# Designing an antibody Fv against an anti-sigma factor antagonist from Acidimicrobiia

Target sequence: MTQPEDLLTIETSDHGLRAVGEIDAHTAPTLAAAIDAAAPTVRLDLSGVEFVDSSGLRVLIDAHQRLQEAGGSLTLATPSAAVRRLLEISGVDDYLVVEA

Starting Fv, with VH and VL each numbered sequentially: VH: DVQLQESGPSLVKPSQTLSLTCSVTGDSVTSHLKSWIRKFPGNRLEYMGYVDTEGETFYNPSLKSRISITRDTSKNQYYLDLNSVTTEDTATYYCANGVYPYWGQGTLVTVSA VL: DIVLTQSPATLSVTPGNSVSLSCRASQSVEYLLHWYQQKSHESPRLLIKFAKYSDSGIPSRFSGSGSGTDFTLSINSVETEDFGMYFCQQTYSEPLTFGGGTKLEIK

All structures and binding effects here are computed predictions, and none has been measured.

## Around the target's Ser90

Problem: How does VH G98Y/VL L32N compare with the parent, the best design so far?

Solution: It is expected to hurt badly. In the parent, VH Gly98 grazes target Asp94 and VL Leu32 rests on target Ser90. The mutant cannot be placed reliably, perhaps because tyrosine crowds the loop or asparagine removes a nonpolar support.

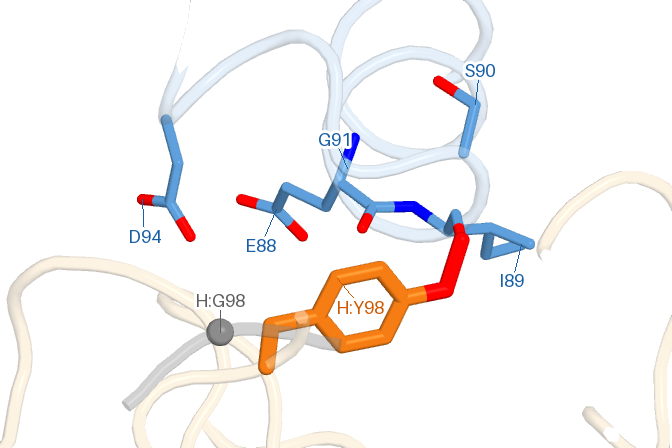
VH G98Y near target Glu88–Gly91 and Asp94, with the old side chain gray, the new one orange and target residues blue. The close-ups each come from a single predicted structure, whose polar contacts are dashed; only those that persist from model to model count as bonds in the text.

Problem: What follows from VH Y50A with VL Y31S/F50Y?

Solution: The mutant is expected to hurt binding. VH Ala50 loses the tyrosine's contact with target Ile89, and VL Ser31 scarcely reaches target Arg58. VL Tyr50 adds hydrogen bonds to the target backbone at Ser90–Val92, but these apparently cannot repay the lost ring packing.

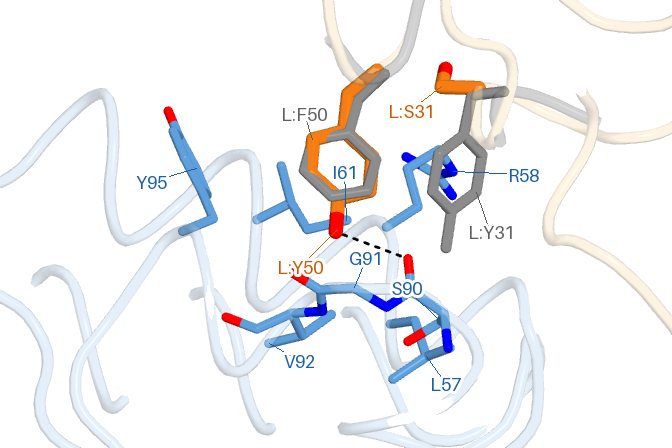
VL F50Y/Y31S with target Leu57, Arg58, Ile61, Ser90–Val92 and Tyr95.

Problem: How does VH L33F/VL L32I fare?

Solution: Expect it to hurt. VH Phe33 extends the leucine's packing from target Glu88 to Ile89, and VL Ile32 still meets target Ser90. However, VH Thr53 loses its hydrogen bond and packing with Glu88, possibly displaced by the larger ring.

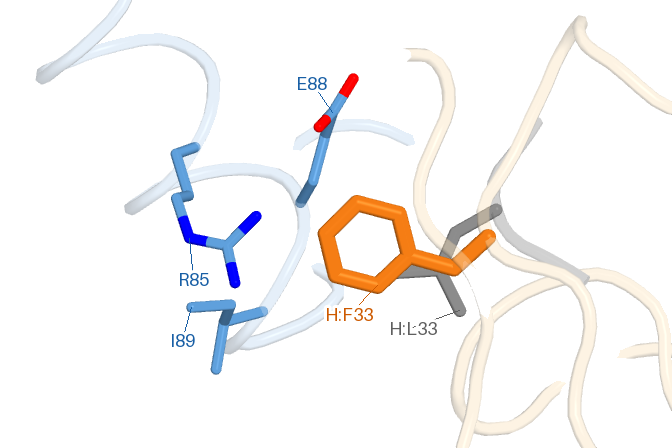
VH L33F beside target Arg85, Glu88 and Ile89.

## The target's Ile61, Asp94 and Tyr95

Problem: What does VH Y100D with VL L32W/Y53T do?

Solution: These substitutions are expected to hurt severely. The parent's VH Tyr100 lies on target Gly91 and Asp94, while VL Tyr53 covers target Ile61 and Gln65 and hydrogen-bonds to Asp62. No dependable complex emerges, so crowding by VL Trp32 near target Ser90 is only one possible cause.

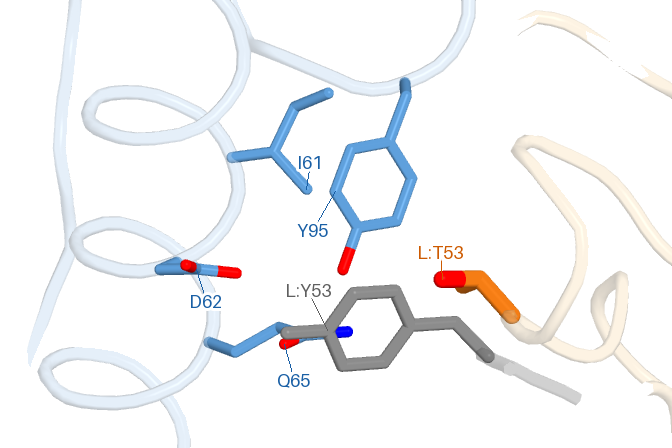
VL Y53T with target Ile61, Asp62, Gln65 and Tyr95.

Problem: And VH Y100E/VL Y53E?

Solution: Little change is expected. VH Glu100 gives up the ring's contacts and sits near the like charge of target Asp94, while VL Glu53 keeps only a hydrogen bond to target Gln65. VH Tyr50 gains packing on target Arg85, and VL Leu32 leaves target Ser90. The contacts hardly explain this tolerance, but neither replaced tyrosine seems essential, and the parent stays.

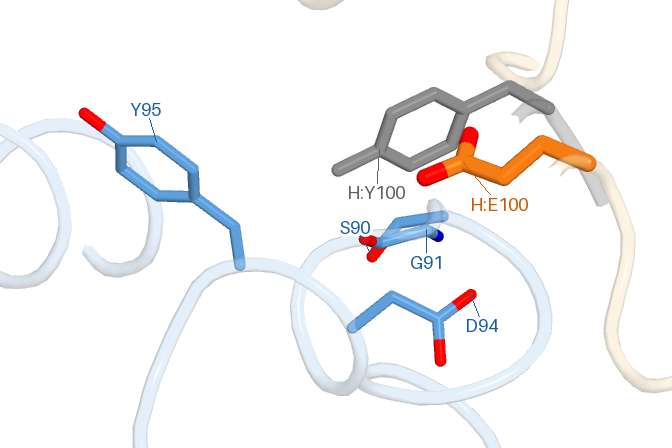
VH Y100E near target Ser90, Gly91, Asp94 and Tyr95.

Problem: Where does VH Y50G with VL Y53D/L96Y lead?

Solution: It is expected to hurt greatly, and its placement is uncertain. Glycine removes the ring lying on target Ile89, while VL Tyr96 adds bulk where leucine just brushed that residue. Since glutamate was tolerated at VL 53, these changes around Ile89 are likelier culprits than the new charge.

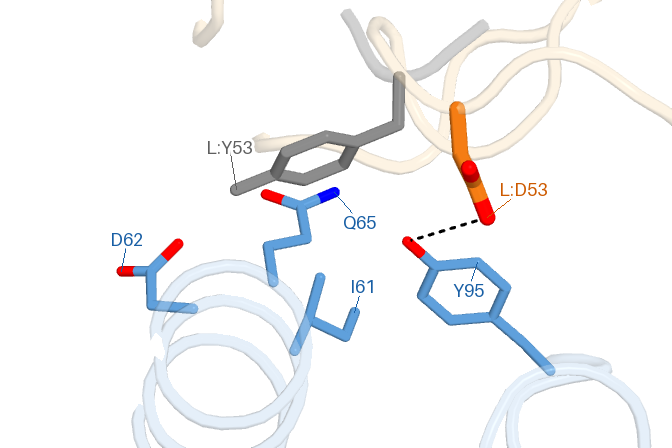
VL Y53D with target Ile61, Asp62, Gln65 and Tyr95.

Problem: What about VH H32R/D52N with VL F50Q?

Solution: Expect this to hurt badly, with no trustworthy binding geometry. VH His32 only skims target Asp94 in the parent, but VH Asp52 forms a salt bridge with target Arg85, and VL Phe50 packs against target Ile61, Val92 and Tyr95. Polar glutamine probably suits that hydrophobic patch poorly, though its effect is not isolated.

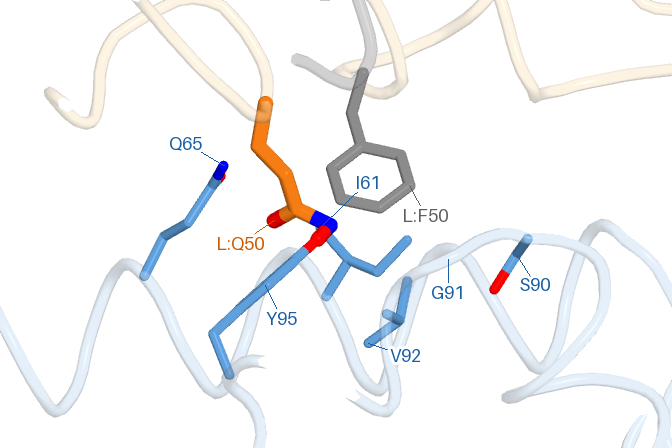
VL F50Q with target Ile61, Gln65, Ser90–Val92 and Tyr95.

## The target's Glu88 and its neighbors

Problem: How does VH L33G/T53S compare?

Solution: It should neither help nor hurt, and is not kept. Both positions lose their packing on target Glu88, but VH Ser53 hydrogen-bonds to it through backbone and hydroxyl. Polar contacts may make up for the lost bulk.

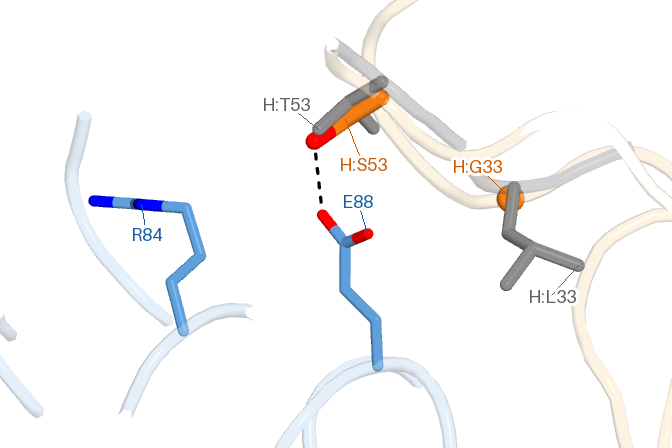
VH T53S/L33G beside target Arg84 and Glu88.

Problem: What happens with VH T53P/VL F50L?

Solution: The pair is expected to hurt a great deal. VH Pro53 packs on target Arg84 and Glu88 but has neither a hydroxyl nor a backbone NH to donate a hydrogen bond. VL Leu50 retains target Val92 and Tyr95 but loses Ile61, and VH Pro101 leaves target Asp94. Any of these losses could contribute.

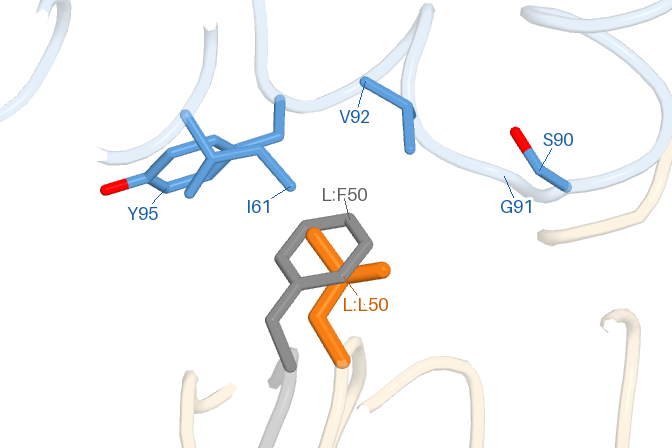
VL F50L with target Ile61, Ser90–Val92 and Tyr95.

## The target's Ser54–Ile61 helix and the Arg85–Ser90 stretch

Problem: What comes of VL E30D/Y31F?

Solution: This mutant is expected to help and becomes the parent. VL Asp30 keeps the hydrogen bond to target Ser54 and adds a salt bridge with Arg58. VL Phe31 spreads from target Arg58 onto Leu57 and Ile61, nonpolar neighbors that plausibly favor a ring without a hydroxyl.

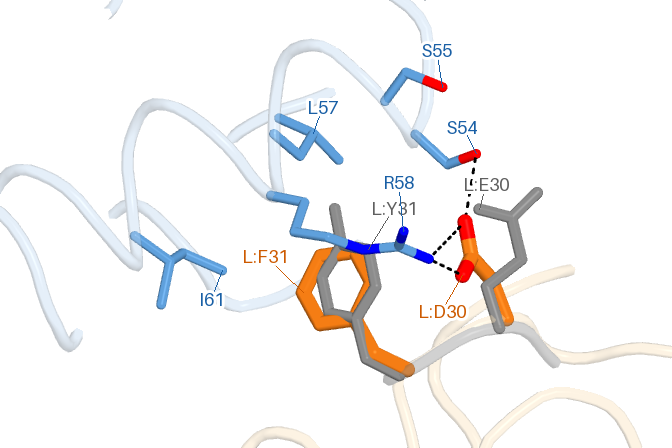
VL Y31F/E30D against target Ser54, Ser55, Leu57, Arg58 and Ile61.

Problem: How does the new parent respond to VH D52S/E54A?

Solution: Predicted binding is about unchanged, so the parent stands. VH Ser52 loses the salt bridge with target Arg85, and VH Ala54 gives up a marginal contact with target Arg84. VH Glu56 now pairs with Arg85, which may compensate.

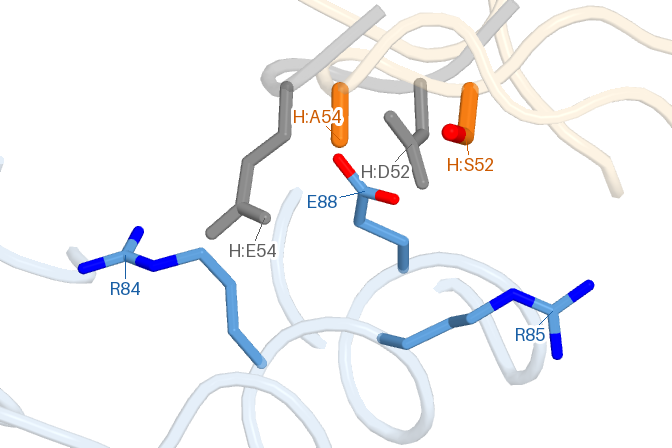
VH D52S/E54A near target Arg84, Arg85 and Glu88.

Problem: What is the effect of VL F31H/L32K/F50M?

Solution: It is expected to hurt heavily, leaving no credible model of the complex. The parent's two phenylalanines cover the target from Leu57 and Ile61 across to Val92 and Tyr95. Replacing both while putting a charge beside target Ser90 probably disrupts this largely nonpolar surface.

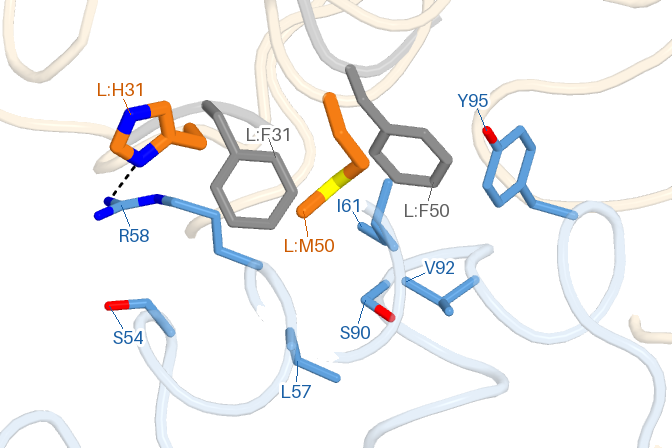
VL F50M/F31H with target Ser54, Leu57, Arg58, Ile61, Ser90, Val92 and Tyr95.

Problem: How about VH L33N/VL T91Y?

Solution: These too are expected to hurt severely, and the model finds no reliable fit. VH Leu33 packs on target Glu88 in the parent, but proved dispensable in an earlier mutant. Suspicion falls more on VL Tyr91, which may be too large where threonine hydrogen-bonds to the backbone of target Ser90.

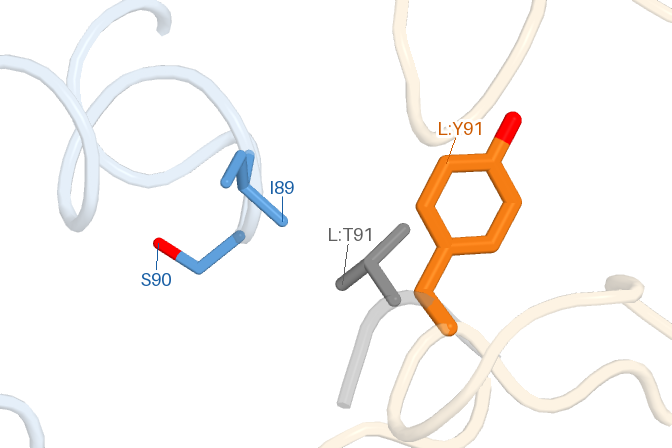
VL T91Y beside target Ile89 and Ser90.

Problem: What does VH D52L/VL T91S bring?

Solution: The pair is expected to help, and both substitutions carry forward. VL Ser91 preserves the contacts with target Ser90. VH Leu52 packs along target Arg85 and Glu88, removing a negative charge beside the latter. VH Tyr50 loses a hydrogen bond to Arg85, but VH Glu56 takes over the salt bridge and VH Thr53 adds a backbone hydrogen bond to Glu88. Less repulsion and better packing may explain the gain.

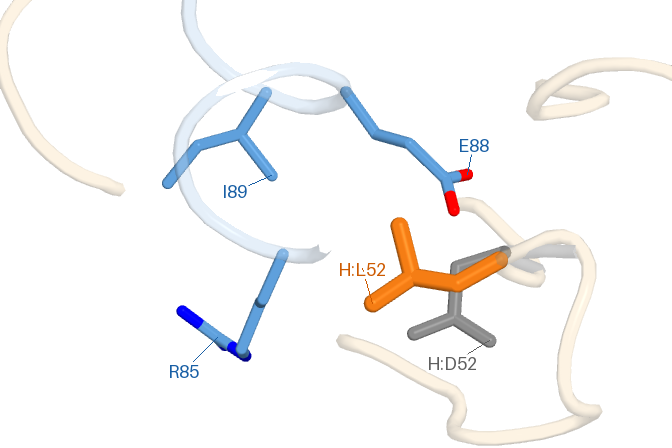
VH D52L with target Arg85, Glu88 and Ile89.

## The target's Glu88–Tyr95 segment

Problem: How does VH T53S/V99G with VL Y53I perform?

Solution: It is expected to help and is the next parent. VH Ser53 keeps both hydrogen bonds to target Glu88. VL Ile53 leaves target Ile61 and Asp62, packing on Gln65 and Tyr95. VH Gly99 surrenders valine's packing on target Ile89 and Gly91 and its backbone bond to Asp94, and VH Tyr100 loses its bond to Gly91. Meanwhile VH His32 gains hydrogen bonds to target Asp93 and Asp94. A smaller residue at VH 99 may let the loops resettle, but no substitution can be credited alone.

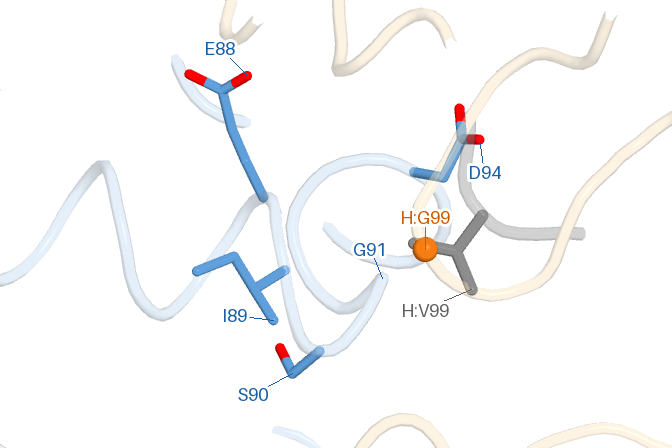
VH V99G near target Glu88–Gly91 and Asp94.

Problem: What results from VH L33T/VL D30H?

Solution: No real difference is expected, and the parent is retained. VH Thr33 trades packing on target Glu88 and Ile89 for hydrogen bonding through its hydroxyl to Glu88. VL His30 holds target Ser54 but loses the Arg58 salt bridge, which is either dispensable or offset.

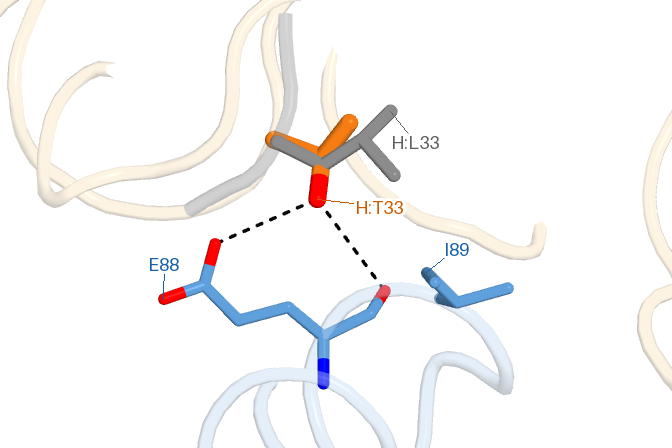
VH L33T beside target Glu88 and Ile89.

## The whole interface

The best design carries VH D52L/T53S/V99G and VL E30D/Y31F/Y53I/T91S. Its interface is modelled with confidence, and it is predicted to bind far better than the starting Fv.

Its sequence: VH: DVQLQESGPSLVKPSQTLSLTCSVTGDSVTSHLKSWIRKFPGNRLEYMGYVLSEGETFYNPSLKSRISITRDTSKNQYYLDLNSVTTEDTATYYCANGGYPYWGQGTLVTVSA VL: DIVLTQSPATLSVTPGNSVSLSCRASQSVDFLLHWYQQKSHESPRLLIKFAKISDSGIPSRFSGSGSGTDFTLSINSVETEDFGMYFCQQSYSEPLTFGGGTKLEIK

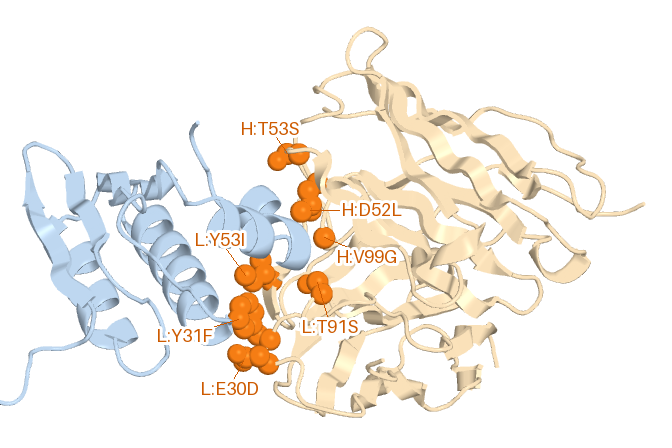
The final complex, with the target pale blue, the binder pale orange and side chains that differ from the start as orange spheres.

The predictions favor phenylalanines at VL 31 and VL 50 over the target's Leu57, Ile61, Val92 and Tyr95, and tyrosine at VH 50 on target Ile89. Target Ser90 suits leucine at VL 32 and a small hydroxyl side chain at VL 91. Target Glu88 suits a hydrogen-bond donor at VH 53, with leucine nearby at VH 52.

Around this core, the favored design pairs VL Asp30 with target Arg58, VH Glu54 with target Arg84, and VH Glu56 and VL Glu94 with target Arg85. VH His32 meets target Asp93 and Asp94, and glycine suffices at VH 99. The individual salt bridges tested appear replaceable.

The predictions disfavor tyrosine at VH 98 or VL 91, proline at VH 53, and replacing VL Leu32, VL Phe50 or VH Tyr50. Each warning comes from mutants with several substitutions, so it remains an inference.